# Designing a minibinder for the copper chaperone PCu(A)C

The binder covers a patch of β-strands and neighbouring loops on PCu(A)C, a copper chaperone from Alphaproteobacteria. The surface mixes exposed methionines, aromatic rings and prolines with positively charged arginines.

Target sequence: MSIISRTLRTGLAAAALIIAAGTASAHEYKLGELHIGHPWARASVNVGGTAGAFLTVENHGSAPDRLVAVSTPVAEVAEIHESFEDKGVMRMRRVEGVEIPAGGEAKLAPGGYHIMLIKLKQAIMPGEKVPATLTFEKAGTIDVELAIEKPGAGADMGHDMKKMDHSAH

Starting binder, 72 residues: QRRRYSRRELEEMIEEDRGFMEVFLNEALEENGGDGRRARRSFRRKMRNFYGRDLDDLAEYFLDRNRDRLEQ

Co-folded model of the target and the binder:
């Protein structure tokens, strides 16, 4: 028990990059009191097209913050959008930021808030990682890697409770 | 040269991404005054822009599920 809680587990995650390929390189990012998790983007072969990107932010602090900007070298523009239902009709609009409540979280996921990578300068292929810079109103900036995933990957990764066990092996 | 997807695979993709595809279809219909043939072309273009040509099957499956909205 105590051996498992020491640097061996931390070292195993860092030293076992190839063994824990799905988890070690996509682990939590920290910026002040913000913890940014699971940054990923949908694969796209369409240069000049658009791709969605997603992440979660937990705010462990006592003051709210806002994600206000995103940039990446693989797209001309990155915008924050919100999907919402208006009188039974699904719509999207650009928003200026996403609030992360004090002691709370914000999820950028399909069907809600999300990042749009617009006018892709290159294809982004499954298995690749691409850099992105996130700007928070109070906490400042942080560089993360977006894990590039095939369409439908999010449903596979979180949908089946039997598959929760595959990340342990 | 196009990957073919099973019905189950397409349904999983729709479940995850229905918000995007619904928006694209709504935009396509509004932009074309409800004309079904023009809306299908516009929707296919939006889907190719967002997903690429590898997922043309997804676009066609979604259009088929929404035939009633496109019968003009």
């Amino acid at each position: 028990m105590s051996i498992i809680s020491r640097t061996l587990r931390t070292g195993l995650a860092a030293a076992a990059l190839i063994i824990a390929a799905g988890t070690a390189s996509a682990h939590e990012y920290k910026l002040g009191e913000l913890h940014i998790g699971h940054p990923w983007a949908r694969a796209s072969v369409n240069v000049g097209g658009t791709a969605g990107a997603f992440l979660t932010v937990e705010n462990h602090g006592s003051a709210p913050d806002r994600l206000v900007a995103v940039s990446t070298p693989v797209a001309e523009v990155a915008e924050i959008h919100e999907s919402f239902e208006d009188k039974g009709v699904m719509r999207m609009r650009r928003v200026e930021g996403v609030e992360i409540p004090a002691g709370g979280e914000a999820k950028l996921a399909p069907g809600g808030y999300h990042i749009m990578l617009i006018k892709l300068k290159q294809a982004i292929m499954p298995g690749e990682k691409v850099p992105a810079t996130l700007t928070f109103e109070k906490a400042g900036t942080i560089d993360v890697e977006l894990a590039i995933e095939k369409p439908g990957a999010g449903a596979d990764m979180g949908h089946d409770m039997k598959k929760m066990d595959h990340s342990a092996h | 040269q196009r990957r073919r997807y099973s019905r189950r695979e397409l349904e999983e993709m729709i479940e995850e991404d229905r918000g995007f595809m619904e928006v694209f279809l709504n935009e396509a219909l509004e932009e074309n005054g409800g004309d079904g043939r023009r809306a299908r072309r516009s929707f296919r273009r939006k889907m190719r822009n967002f997903y690429g040509r590898d997922l043309d099957d997804l676009a066609e499956y979604f259009l088929d599920r929404n035939r009633d909205r496109l019968e003009q």

All structures and binding effects here are inferred by computation, not observed in experiments. Substitutions are always in the binder. Each mutant is built on and compared with the reference, the best design so far.

## The aromatic contacts and the P151 loop

Problem: Is F20Y/F50H predicted to favour binding? Binder F20 rests against target F54, M92, P110 and H114, and binder F50 against target T50, A51 and M116.

Solution: No, it is strongly unfavourable. The mutant has no reliable modelled placement. Both substitutions add polarity at largely nonpolar contacts, which may be costly, but their effects cannot be separated.

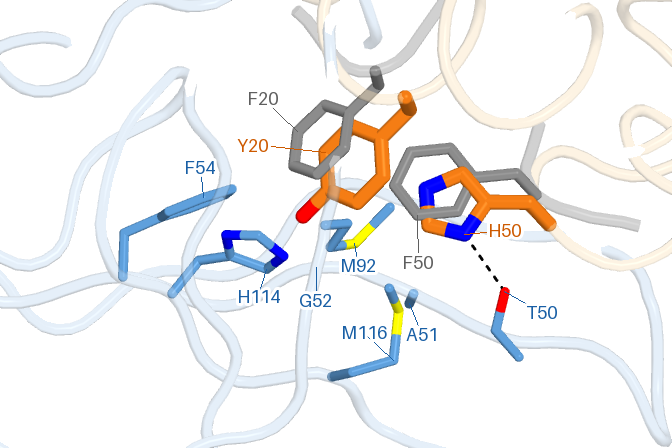
F20Y/F50H near target T50, F54, M92, H114 and M116, with old side chains grey, new ones orange and target residues blue. In every panel, a dashed line is a polar contact in that particular model; the discussion ignores those that don't recur across predictions.

Problem: Does M13I give better predicted affinity than the reference? M13, in the binder's first helix, lies against target P151.

Solution: Yes, and this mutant becomes the reference. I13 touches target G152 as well as P151. A stiffer, branched hydrocarbon probably fits this loop more snugly than flexible methionine.

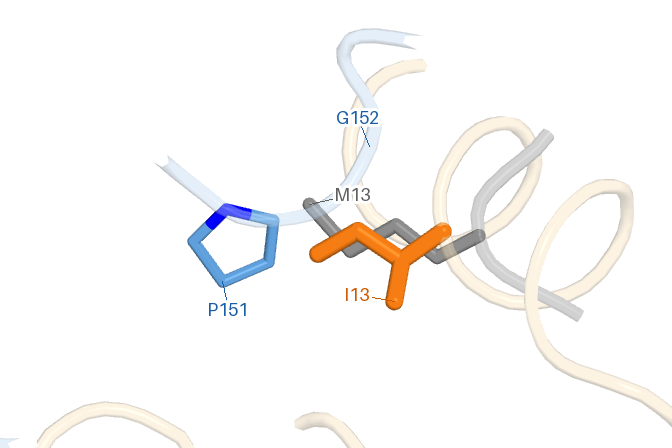
M13I beside target P151 and G152.

Problem: Should we expect the target to be bound less tightly after I13D/E16V? I13 covers target P151 and G152, while E16 forms a salt bridge with target R42 and a hydrogen bond to the G152 backbone.

Solution: Yes, far less tightly. No dependable bound structure emerges. Aspartate brings charge to a nonpolar contact and valine cannot make glutamate's polar bonds, so either could be responsible.

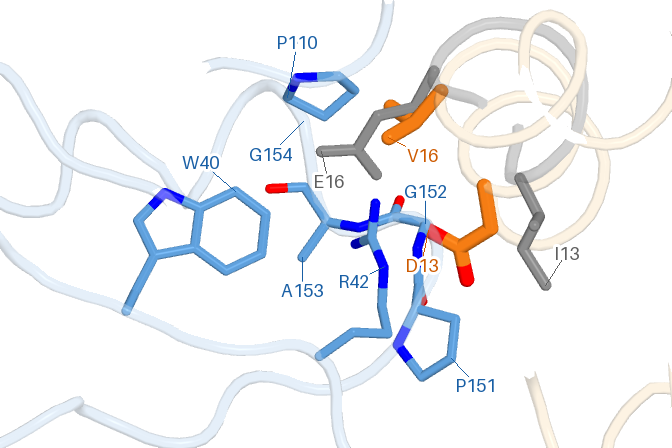
I13D/E16V laid onto the reference pose, near target R42, P151 and G152.

Problem: Is E12A/G52S/L55Y a favourable change in the model? E12 grazes target G152. In a binder loop, G52 brushes target V45 and N46, and L55 leans on target P151.

Solution: Yes, and all three substitutions are carried forward. A12 and S52 remain marginal contacts. Y55 stays on P151, which binder Y51 now reaches too. Aromatic rings pack well against proline, a plausible explanation, although no substitution is tested alone.

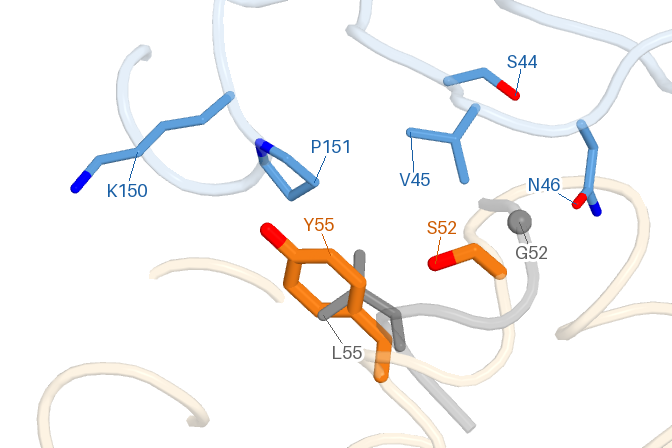
L55Y and G52S near target V45, N46 and P151.

## The M90 strand and the R42 contact

Problem: Does E22T/E30M improve predicted affinity? Along the first helix, E22 lies against target M90, and E30 pairs with the positive charge of target R91.

Solution: No, affinity is predicted to be poorer. T22 and M30 only graze those partners. The lost packing and salt bridge apparently outweigh a backbone hydrogen bond gained between binder N49 and target N46.

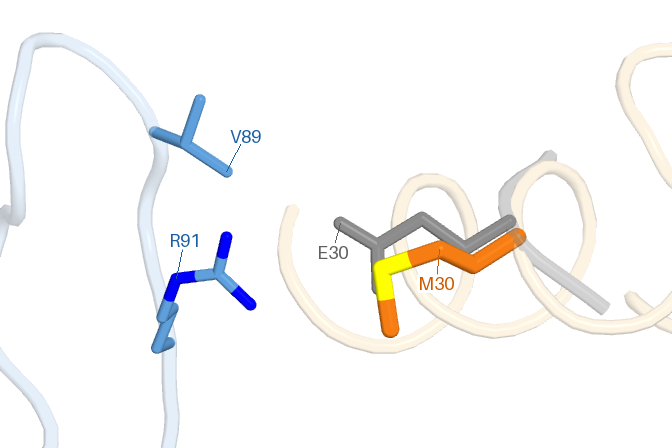
E30M beside target V89 and R91.

Problem: Is binding expected to loosen after D17W/F20Q/Y55M? D17 forms a salt bridge with target R42, F20 sits among target F54, M92, P110 and H114, and Y55 covers target P151.

Solution: Yes, greatly. The mutant cannot be placed with confidence. It gives up a charge pair and two established ring contacts, any of which could matter.

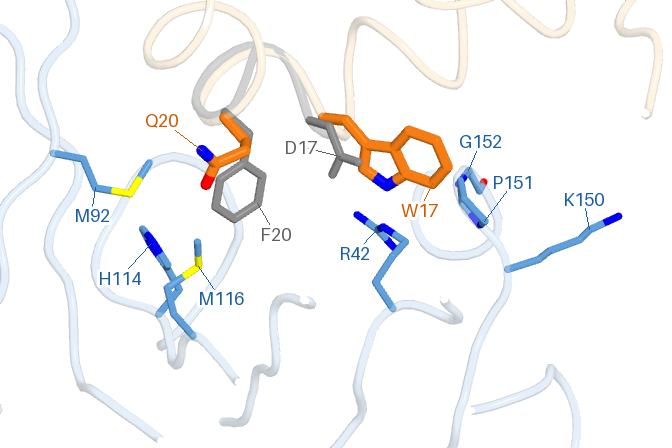
D17W and F20Q laid onto the reference pose, near target R42, M92, H114 and M116.

Problem: Is V23I/E30D/Y55F computed to be favourable? V23 nestles against target M90, R91 and M92, E30 pairs with target R91, and Y55 meets target P151.

Solution: No, it is unfavourable. All three new residues keep the same partners, including the salt bridge, so the contacts do not explain the decline. Even conservative substitutions may disturb a fit.

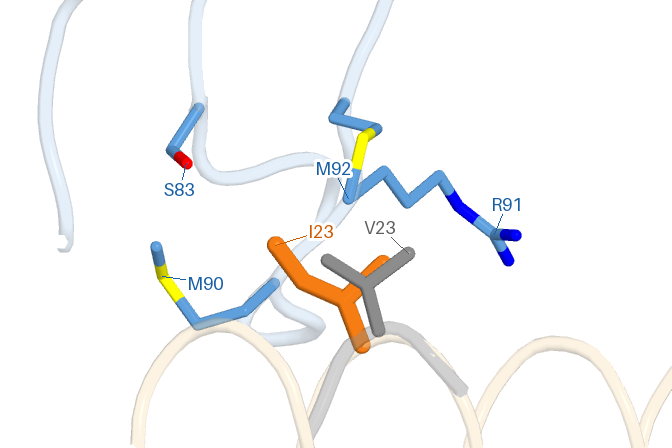
V23I against target M90, R91 and M92.

Problem: Does D17G/F20L/S52R raise predicted affinity? D17 pairs with target R42, F20 occupies the patch around target F54, and S52 lightly touches target V45 and N46.

Solution: No, predicted affinity is much poorer, with no trustworthy pose. Glycine removes the salt bridge and may loosen the helix, leucine lacks a flat ring, and arginine adds bulk. Their shares of the loss are unknown.

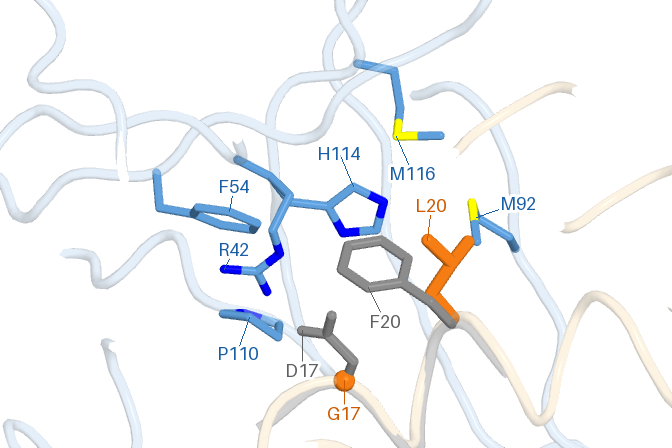
F20L and D17G laid onto the reference pose, near target R42, F54, P110 and H114.

Problem: Will G19A/D64E weaken binding in the model? G19, in the first helix, scarcely reaches target M90, and D64, in the third, has no lasting target contact.

Solution: No, modelled binding is tighter, and this mutant becomes the reference. A19 packs against M90, and the backbone hydrogen bond from binder N49 to target N46 appears. E64 still makes no steady contact. Alanine is the likelier contributor, adding a methyl group and favouring a helix, but it is not tested alone.

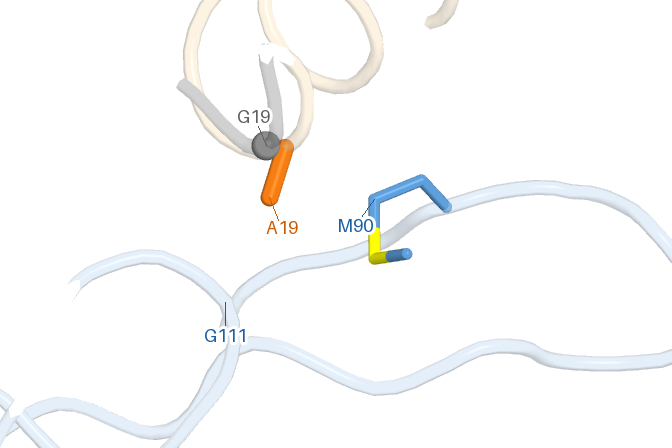
G19A near target M90 and G111.

Problem: Is D17R/A19K predicted to help binding? D17 pairs with target R42, and A19 sits against target M90.

Solution: No, it is very unfavourable, and no convincing complex is found. R17 probably repels R42, while lysine puts a long, charged chain where a methyl group fits. Either could disrupt the interface.

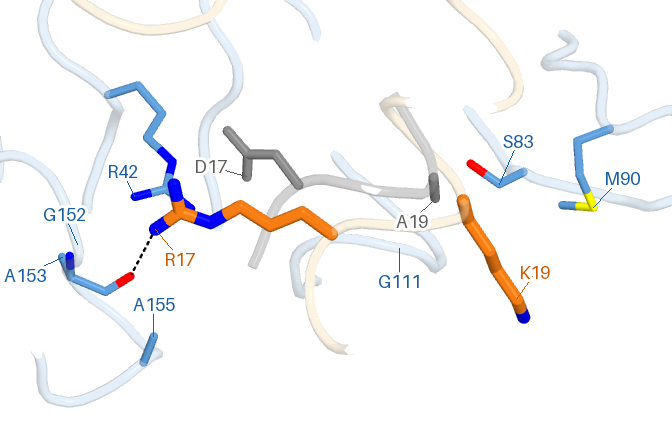
D17R/A19K near target R42 and M90.

## The first helix against the P151–G154 loop

Problem: Does E16N give better computed affinity? E16 forms a salt bridge with target R42, packs against target G152, and hydrogen-bonds to the target backbone at G152 and G154.

Solution: No, computed affinity is poorer. N16 only skims target P110 and the G152–A155 stretch. Shorter and uncharged, asparagine seems unable to link the arginine and the loop as glutamate does.

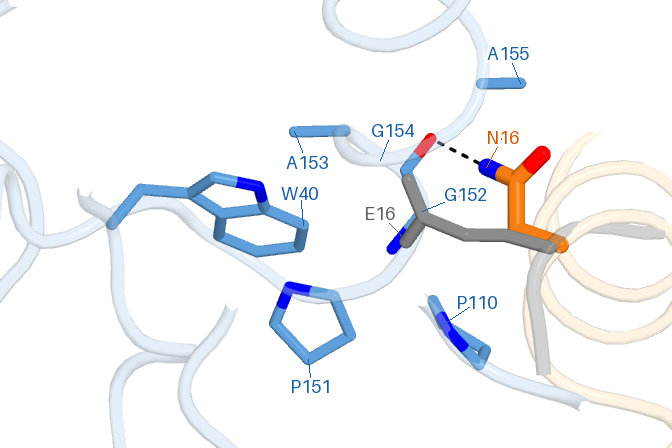
E16N near target P110 and the P151–A155 loop.

Problem: Is the target predicted to be held less tightly after I13T? In the current reference, I13 rests on target P151.

Solution: Yes, far less tightly. T13 contacts target G152 but loses P151. Threonine is branched like isoleucine but smaller and polar, which suggests that this position needs enough nonpolar bulk to cover the proline.

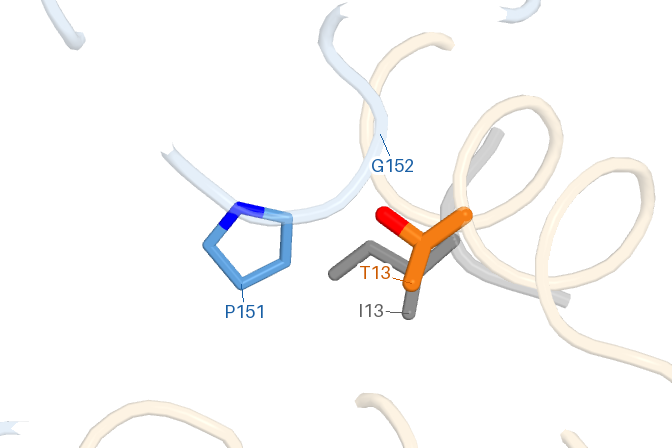
I13T beside target P151 and G152.

## The second helix and the V89–R91 edge

Problem: Does the model find E30M/N49D/Y51F favourable? E30 pairs with target R91. In the second helix, N49 hydrogen-bonds to target N46 and T50 and packs against target G49, while Y51 touches target R42 and P151.

Solution: No, it is strongly unfavourable. M30 has no lasting contact, D49 keeps the hydrogen bonds but loses G49, and F51 keeps only R42. Binder A19 also loses its packing on target M90. These losses may add up.

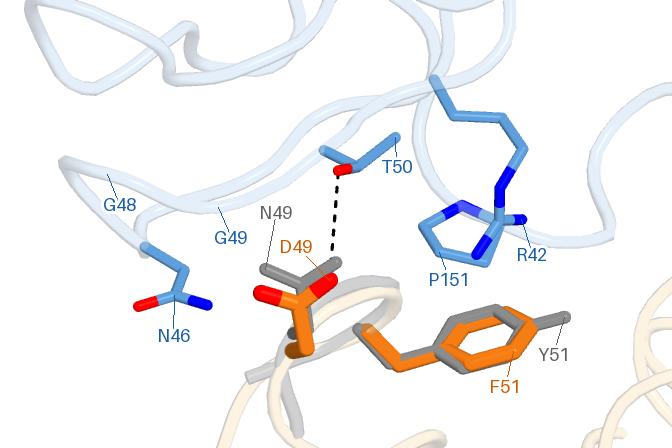
N49D and Y51F near target R42, N46, G49, T50 and P151.

Problem: Does E22P/N26I increase expected affinity? E22 packs against target M90, while N26 touches target V89 and hydrogen-bonds to the M90 backbone.

Solution: No, expected affinity is far poorer, and the mutant's position on the target is uncertain. Proline may distort the first helix, and isoleucine's side chain cannot make the hydrogen bond.

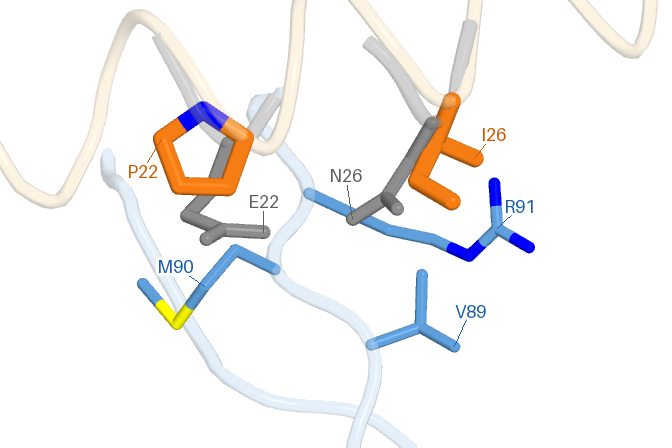
E22P/N26I near target V89, M90 and R91.

Problem: Will E30F make predicted binding less tight? E30 forms the salt bridge with target R91.

Solution: Yes, much less tight. F30 finds no steady partner, and binder N49 loses its packing on target G49. The missing charge pair probably contributes, though it may not explain the full drop, since E22T/E30M also removes it and suffers less.

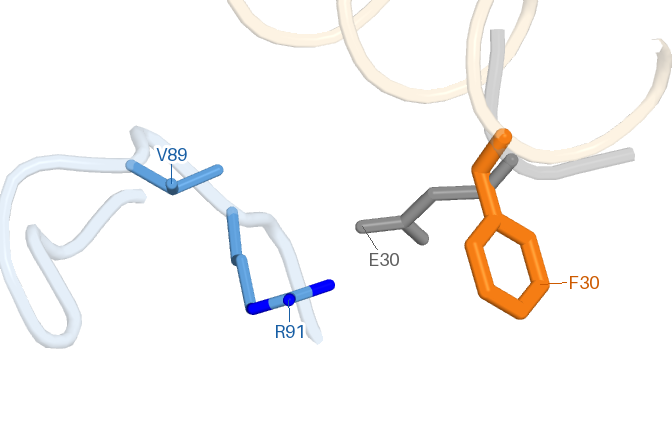
E30F beside target V89 and R91.

## The third helix

Problem: Is D68E favourable for predicted binding? D68, in the third helix, has no sustained contact with the target.

Solution: It is about neutral, and the reference stays. E68 has no sustained contact either, so a swap that preserves the charge presumably changes little.

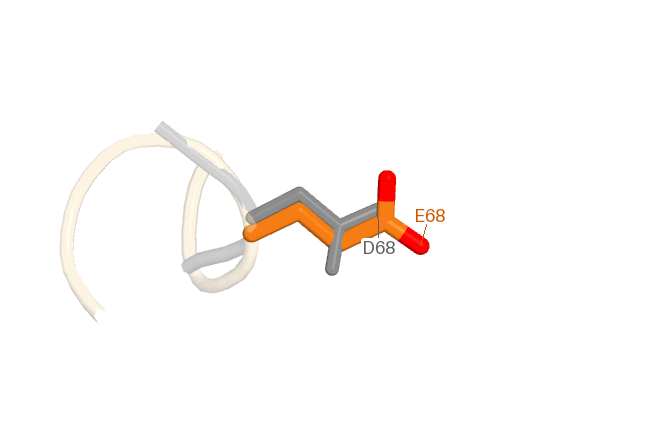
D68E, with no target residue close enough to be drawn.

## What the predictions favour

The best design carries E12A, M13I, G19A, G52S, L55Y and D64E. It has a confidently modelled interface and is predicted to bind far better than the starting binder.

Final sequence: QRRRYSRRELEAIIEEDRAFMEVFLNEALEENGGDGRRARRSFRRKMRNFYSRDYDDLAEYFLERNRDRLEQ

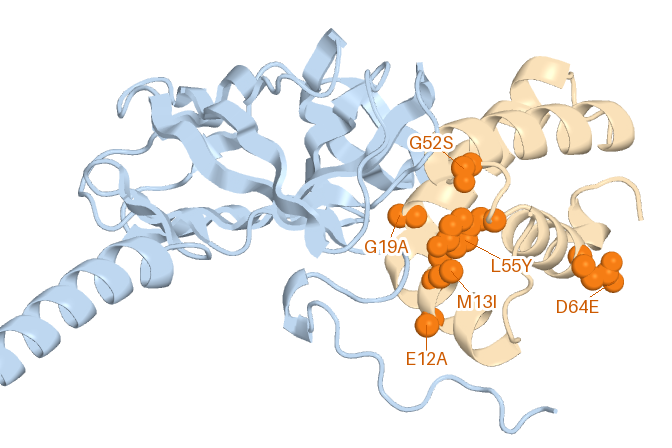
The whole final complex, with the target pale blue, the binder pale orange and side chains that differ from the start as orange spheres.

The predictions favour nonpolar cover for target P151, supplied by binder I13 and the rings of Y51 and Y55. They also favour acidic partners for the target's arginines: E16 and D17 for R42, and E30 for R91. Single substitutions support I13, E16 and E30 most directly.

The other preferences rest on combined substitutions and are less certain. The best design keeps F20 against target F54, P110 and H114, and F50 against target T50–G52 and M116. Small A19, the carbon chain of E22 and compact V23 surround target M90. The amides of N26 and N49 hydrogen-bond to the target's M90 backbone and to its N46 and T50, respectively.

The predictions argue against a small polar residue at binder position 13, a shorter neutral one at 16 and a hydrophobic one at 30. More tentatively, avoid positive charge facing target R42, proline within the first helix and replacing F20.